Client: The target is ribosomal RNA small subunit methyltransferase E from Thioalkalivibrio: MRCPRLLLDANLAPGRRVELPPDLLRHAVSVLRLRDGAPCQVFDGRGSEHHARLILSGRRGGAVEIGAVAAAPTTPELPLRLLQGIARGDHMDLAIQKAVELGVGEIWPVLSARSRSAAAHRGLERKGAHWHGVLRAAAEQCGRNELPRLDPPRDFAQALADLPREGLRVLADPEGVPAGVWRCQEADASAGPVTLLVGPEGGLTSEERAQGRHAGFRGLRLGPRILRTETAAIAALTTLQLLYGDLR

The starting design is a 69-residue minibinder: GSSYLEKYSRDQFYYLEAIIKEAERKGIPLDDDFLRAAAREFLEYYFGDDGNEEALEETYEVLKELANQ

Predicted complex (target, then binder):
Amino acid sequence: MRCPRLLLDANLAPGRRVELPPDLLRHAVSVLRLRDGAPCQVFDGRGSEHHARLILSGRRGGAVEIGAVAAAPTTPELPLRLLQGIARGDHMDLAIQKAVELGVGEIWPVLSARSRSAAAHRGLERKGAHWHGVLRAAAEQCGRNELPRLDPPRDFAQALADLPREGLRVLADPEGVPAGVWRCQEADASAGPVTLLVGPEGGLTSEERAQGRHAGFRGLRLGPRILRTETAAIAALTTLQLLYGDLR
Amino acid sequence: GSSYLEKYSRDQFYYLEAIIKEAERKGIPLDDDFLRAAAREFLEYYFGDDGNEEALEETYEVLKELANQ
């Protein structure tokens, strides 16, 4: 049975006792139901992960005693970046959660035309804080000890302008090349960084798709049915990991 | 408490908590104006802007309880 994994941004040297921040202590005790002396693992989000033991001091204090290394760094094989058109509610949350599970290295939320309503712009800092929470919880659950980077939201044009020049650029596109044919056309030795662009619920506009093509994005078609944005992200990330990454 | 877990998904509840934590970190007063604006933003994020006064009041009460913990 796997021990619970706790994200603790601290120096995890064996033998140390590290006090838990109040929020993490509450999570360990109230959500995970851990008792004094309970075994757990702690990871720092930067690739360090250790066995640990929970030590409770009264009703409101707690620490972990850090033990031996429990896992090697979980750095993903494929440098994979997701540009995700900001979606509503559970769709955005699920896209982030599953991107973490599928080994994404970076997530850039993007304000595209069909996500640029006044409602989409309100509370962006709070949305960002929430998305970081979704990302951390996904890393705890799926076993990653090196967190992917989640950037502040960018406008669509700014996102394209900020991309590094190198790497493969892929757009999830219902008018794109089918995955089978894609594999034949892209079956070279290039295992470089990969950037995936996925639109919000309403998709990207024709102008945005054209801007993407001018920026070197190639369209990838993910079957004959209309996919929700989070489904498109999952399917595209899976395809890219199968072609270039750790699902090979 | 436990009634919050029945009303909201886990991620939805974490969003409500993140609102309070961010405001506290930034020193923003957790007054009624802030809490009601935050409740509207939460409902817009997950459900869209439909003007549902009952949902607004319920979400505001949850935020108010979180603010007082």

What does the site look like?

Consultant: On the target, a loop running from Ile86 to Gly89 leads into the acidic Asp90 and Asp93. Nearby lie Ala119, Ala120, the basic Arg122, Arg126 and Lys127, and Glu125, His130 and Trp131. The target's Asp23 also takes part. The binder faces this surface with its first two helices. All the structures and outcomes here come from computation, with no laboratory measurement behind them.

Client: Is the E41W candidate a stronger or a weaker binder than the starting design?

Consultant: A weaker one, by prediction. The binder's Glu41, in helix 2, forms a salt bridge with the target's Arg126. Tryptophan removes the charge and adds bulk, which probably spoils that pairing. The candidate has no reliable bound position, so its new contacts are unknown.

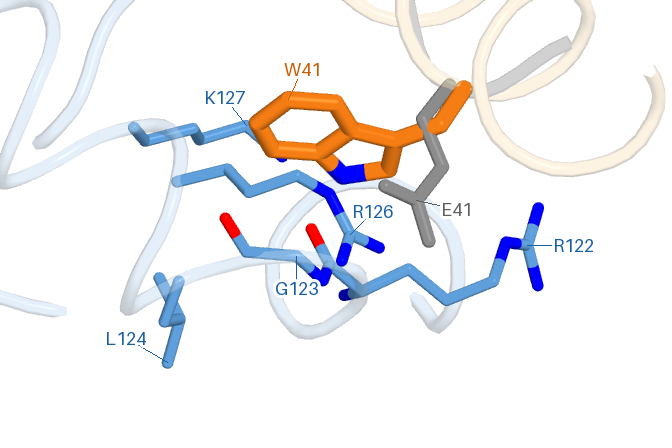
E41W overlaid on the earlier pose, with the old side chain gray, the new one orange, and target residues including Arg122, Arg126 and Lys127 blue. In every panel, a dashed line is a polar contact in that particular model; the description keeps to bonds found in a majority of the models.

Client: Compared with the running best, does K21Y with Y46E improve binding?

Consultant: No, predicted binding declines. The binder's Lys21, in helix 1, pairs with the target's Asp23. Its Tyr46, in helix 2, rests against the target's Gly89, Asp90 and Asp93 and hydrogen-bonds to Asp93 and His130. The candidate's placement is uncertain, and either losing the salt bridge or bringing a glutamate near those aspartates could be responsible.

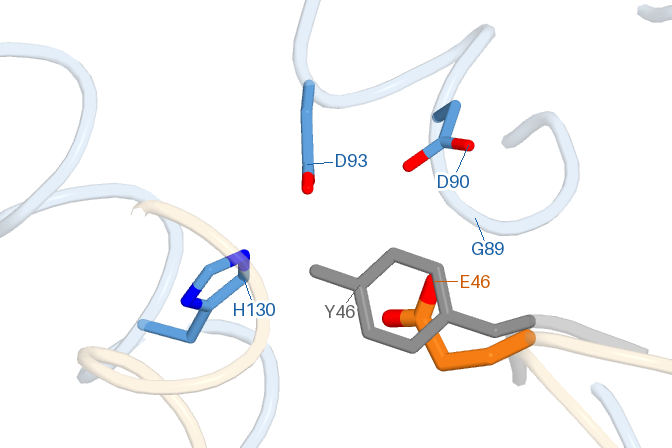
Y46E overlaid on the earlier pose, beside the target's Gly89, Asp90, Asp93 and His130.

Client: How does Y45I affect the thermodynamic favourability of binding?

Consultant: It is predicted to go down. The binder's Tyr45, in helix 2, lies against the target's Gly89 and Lys127, hydrogen-bonds to Asp93 and Trp131, and shares a backbone hydrogen bond with Gly89. No dependable arrangement emerges for isoleucine. Short and branched, it probably cannot fill the space the ring occupies.

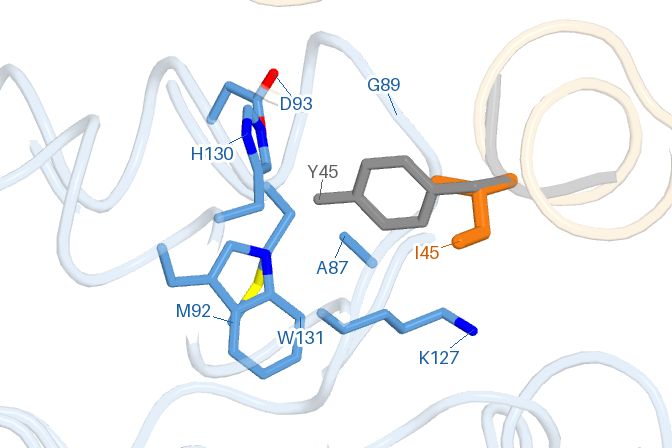
Y45I overlaid on the earlier pose, with target residues including Gly89, Asp93, Lys127 and Trp131.

Client: Does Y45I together with Y46H strengthen binding?

Consultant: No, modelled binding gets weaker, and the binder cannot be placed with confidence. Both tyrosines that hydrogen-bond to the target's Asp93 are gone, and histidine may be too short to stand in for the binder's Tyr46. Since Y45I already does harm alone, the histidine's share is unclear.

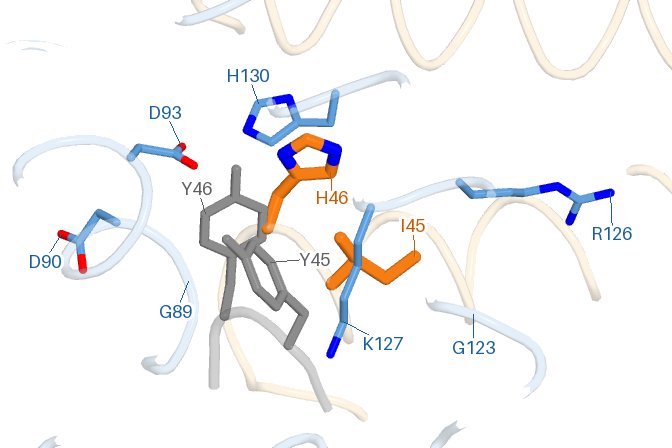
Y45I and Y46H, with target residues including Gly89, Asp93, Lys127 and His130.

Client: Which describes I19L with Y46D, a stronger binder than the running best or a weaker one?

Consultant: A weaker one, as computed. The binder's Ile19, in helix 1, leans on the target's Arg126. Leucine stays hydrophobic, whereas aspartate at binder position 46 trades a ring for a negative charge near the target's Asp90 and Asp93. That looks the likelier culprit, but the substitutions come together and leave no trustworthy pose.

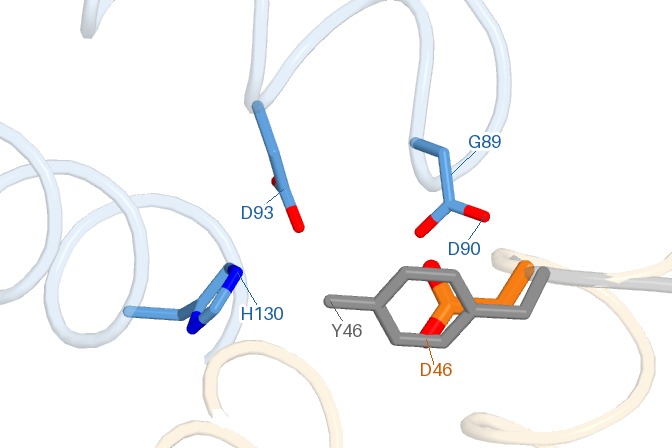
Y46D overlaid on the earlier pose, beside the target's Gly89, Asp90, Asp93 and His130.

Client: Does the candidate with Q12G and E44I have improved binding?

Consultant: No, binding is expected to decline. The binder's Glu44, in helix 2, makes a salt bridge to the target's Arg122, which isoleucine cannot do. The binder's Gln12 has no stable partner on the target, but glycine there could loosen helix 1. With the new interface unresolved, both explanations stay open.

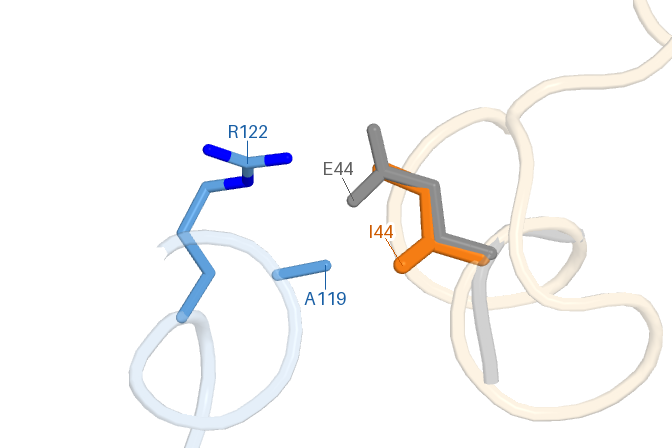
E44I overlaid on the earlier pose, near the target's Ala119 and Arg122.

Client: What do Y46F and G48L do to the favourability of binding?

Consultant: It goes down in the prediction, with no settled binding mode. Phenylalanine keeps the ring of the binder's Tyr46 but lacks the hydroxyl for hydrogen bonding to the target's Asp93 and His130. The binder's Gly48 only grazes the target's Arg88, yet leucine could strain its loop, so the hydroxyl cannot be singled out.

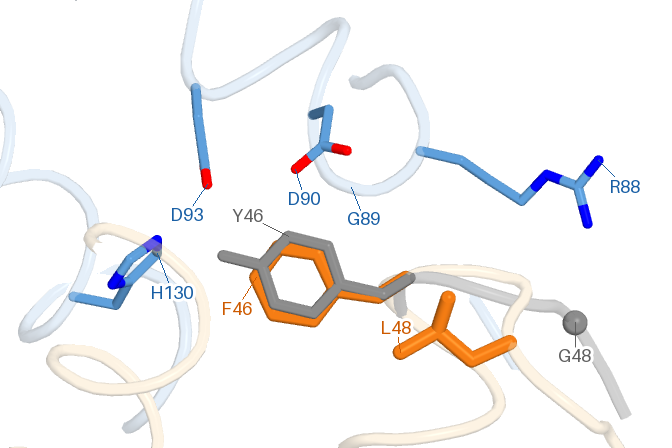
Y46F and G48L overlaid on the earlier pose, with target residues including Arg88, Asp93 and His130.

Client: Does Y15A strengthen binding?

Consultant: No, predicted binding gets weaker. The binder's Tyr15, in helix 1, sits against the target's Lys127 and His130. The candidate's contacts are uncertain, but alanine's methyl group presumably falls short of the surface that the ring covers.

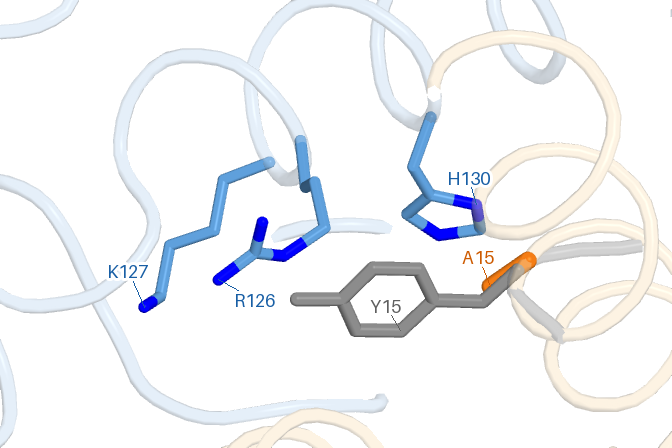
Y15A overlaid on the earlier pose, beside the target's Arg126, Lys127 and His130.

Client: Is Y45W a stronger or a weaker binder than the running best?

Consultant: A far stronger one, by prediction. The binder's Trp45 gives up tyrosine's hydrogen bonds to the target's Asp93 and Trp131. It keeps the backbone bond to Gly89 and the packing against Gly89 and Lys127, and now also reaches the target's Ala87, Arg88, Ala119 and Ala120. The broader ring seems to fill this space well enough to outweigh the lost bonds.

Elsewhere, the binder's Gln12 gains a hydrogen bond to the target's Asp90 and its Glu41 settles against Arg122, while its Glu22 stops packing against Glu125. This candidate becomes the running best.

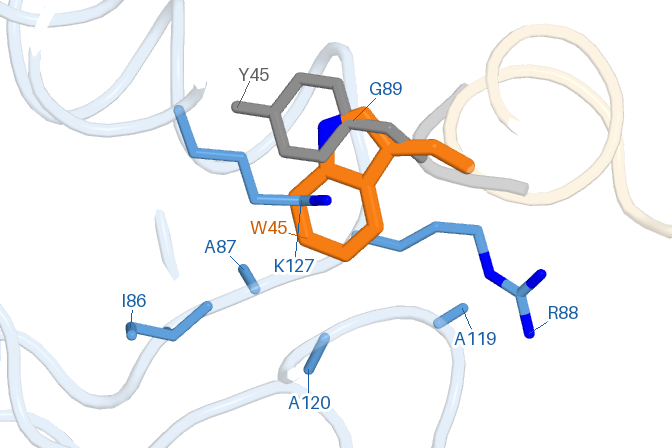
Y45W, with target residues including Ala87, Arg88, Gly89, Ala119, Ala120 and Lys127.

Client: Against that running best, do I19K and E22K improve binding?

Consultant: No, computed binding declines sharply. The binder's Ile19 and Glu22, both in helix 1, touch the target's Arg126, and Glu22 forms a salt bridge with it. Two lysines probably repel that arginine, outweighing any relief from removing an acid near the target's Glu125. There is no convincing pose to check this against.

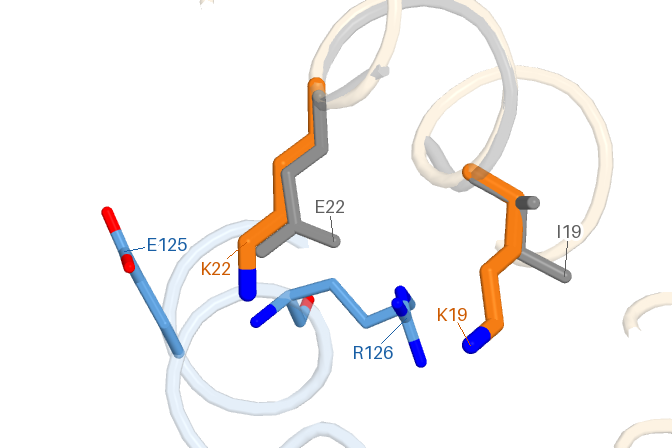
I19K and E22K overlaid on the earlier pose, near the target's Glu125 and Arg126.

Client: How is the favourability of binding affected by K26P?

Consultant: It is predicted to go down. The binder's Lys26 forms a salt bridge with the target's Glu125, whereas proline makes no lasting contact and, lacking a backbone amide hydrogen, may disturb helix 1. The binder's Trp45 picks up the target's Ile86, apparently without making up the loss.

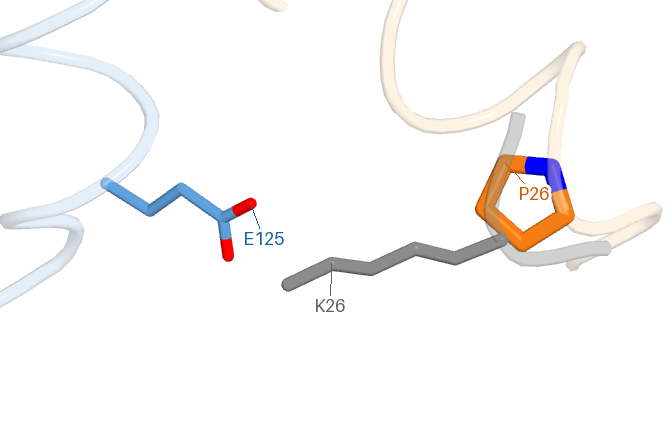
K26P, with the target's Glu125.

Client: Do D11N and A18E strengthen binding?

Consultant: Yes, they strengthen modelled binding. Both lie in helix 1. The binder's Asp11 presses a negative charge against the target's Asp93, and asparagine keeps the contact without the charge. The binder's Ala18 only brushes the target's Arg126, while the longer Glu18 packs against Ala129. Reduced repulsion, added packing or both could explain the gain. Both substitutions join Y45W in the running best.

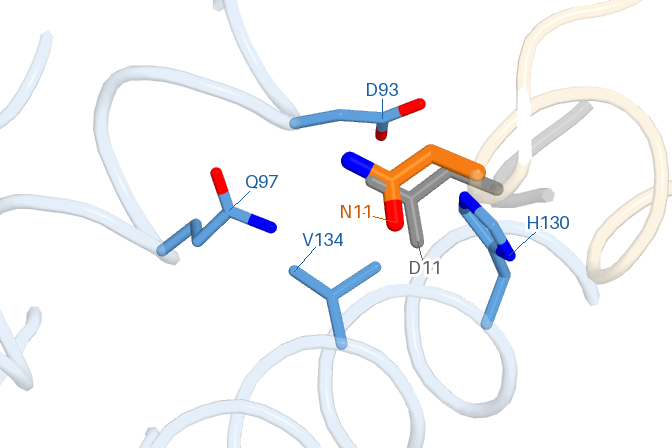
D11N, with the target's Asp93, Gln97, His130 and Val134.

Client: Is the candidate with S3P and G51D stronger or weaker?

Consultant: Neither; it is predicted to bind about equally. Both positions lie in binder loops, with no persistent target contact before or after. A salt bridge appears between the binder's Glu41 and the target's Lys127 but brings no evident benefit, and the running best stays.

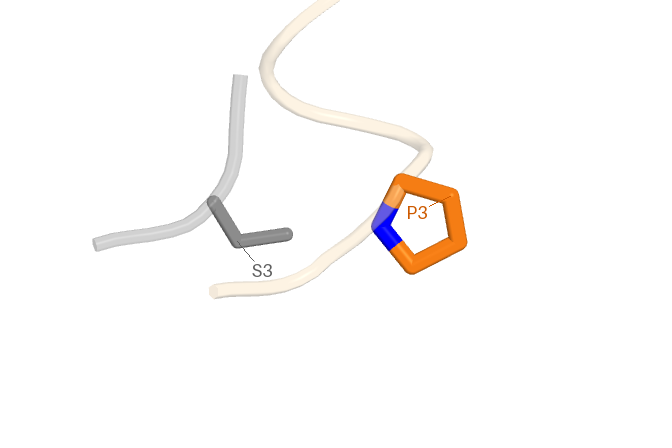
S3P, with the old binder overlaid on the new pose and no target residue near enough to draw.

Client: Does binding improve with S9D and E22S?

Consultant: No, it is expected to decline. The binder's Ser9, in a loop, skims the target's Asp90, so aspartate there brings like charges together. The binder's Ser22 still touches the target's Arg126 but loses glutamate's salt bridge. Either change could hurt, despite a new hydrogen bond from the binder's Tyr15 to the target's Lys127.

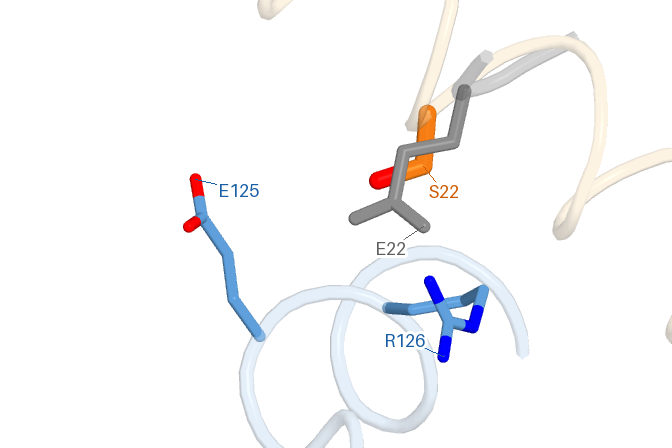
E22S, with the target's Glu125 and Arg126.

Client: How does S3P alone affect the favourability of binding?

Consultant: It is essentially unaffected in the prediction. Neither serine nor proline at this loop position engages the target steadily. The binder's Asn11 gains a contact with the target's Val134, to no clear effect, and the substitution is not kept.

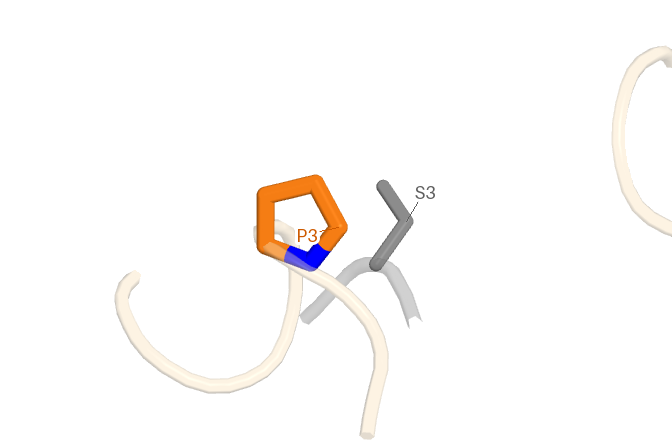
S3P, with no target residue near enough to draw.

Client: Do E41Q and Y46H strengthen binding?

Consultant: No, predicted binding gets far weaker. The binder's Glu41 lies against the target's Arg122 and pairs with Arg126, and glutamine keeps its shape without its charge. Histidine probably cannot span the target's Asp93 and His130 as the binder's Tyr46 does. The bound arrangement is uncertain, and the two effects cannot be separated.

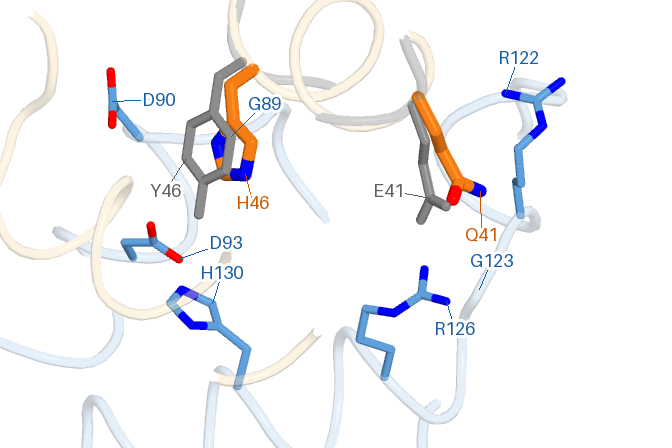
E41Q and Y46H overlaid on the earlier pose, with target residues including Asp93, Arg122, Arg126 and His130.

Client: Which describes Y46R with F47P, a stronger binder or a weaker one?

Consultant: A far weaker one, as computed, with no reliable placement. Arginine might seem suited to the target's Asp90 and Asp93, but may not reproduce the fit of the binder's Tyr46. The binder's Phe47 hardly meets the target's Arg88, yet proline there could distort helix 2 right beside Trp45 and position 46. Either could account for the drop.

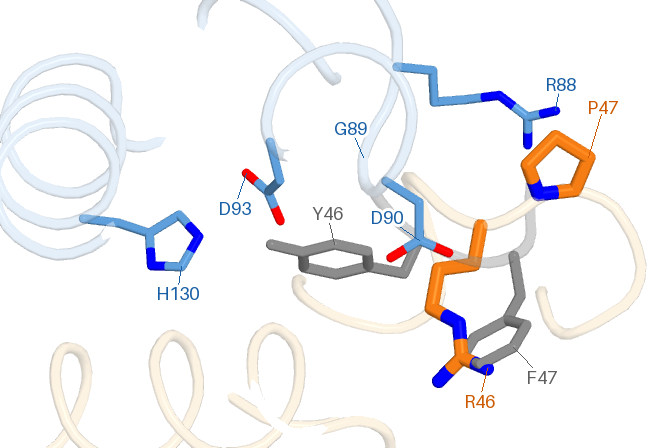
Y46R and F47P overlaid on the earlier pose, with target residues including Arg88, Asp90, Asp93 and His130.

Client: Which design is best overall?

Consultant: The one carrying D11N, A18E and Y45W, which has a confidently modelled interface and is predicted to bind far better than the start: GSSYLEKYSRNQFYYLEEIIKEAERKGIPLDDDFLRAAAREFLEWYFGDDGNEEALEETYEVLKELANQ

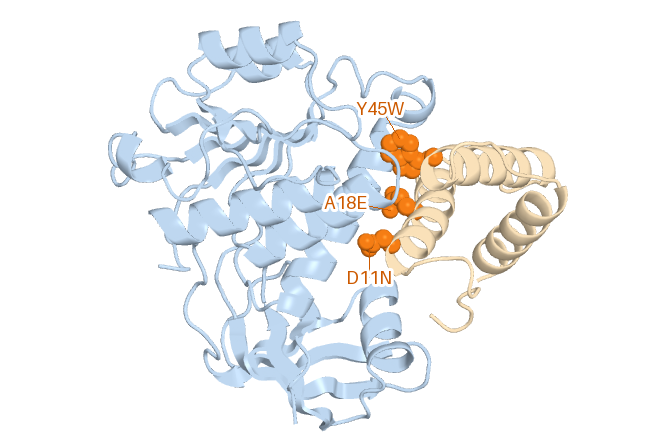
The final complex, with the target pale blue, the binder pale orange, and the side chains changed by D11N, A18E and Y45W as orange spheres.

Client: What does this target want from a binder?

Consultant: The predictions favour an aromatic centre. The clearest evidence is for tryptophan at binder position 45, covering the target's loop around Gly89 along with Ala119 and Ala120, and for a large side chain such as the binder's Tyr15 against Lys127 and His130. Tyrosine at binder position 46, linking the target's Asp93 and His130, also looks worth keeping, although every replacement comes with a second substitution.

Around that centre, they favour complementary charges: binder glutamates at 22, 41 and 44 for the target's Arg126 and Arg122, and binder lysines at 21 and 26 for the target's Asp23 and Glu125. Of these, only positions 41 and 26 are tested alone. Neutral Asn11 and the longer Glu18 on the binder are favoured as a pair.

They argue against shrinking the aromatic side chains, placing acids beside the target's Asp90 and Asp93, or placing lysines beside its Arg126. Proline or glycine in the binding helices also looks risky, while the loop substitutions at binder positions 3 and 51 make little predicted difference.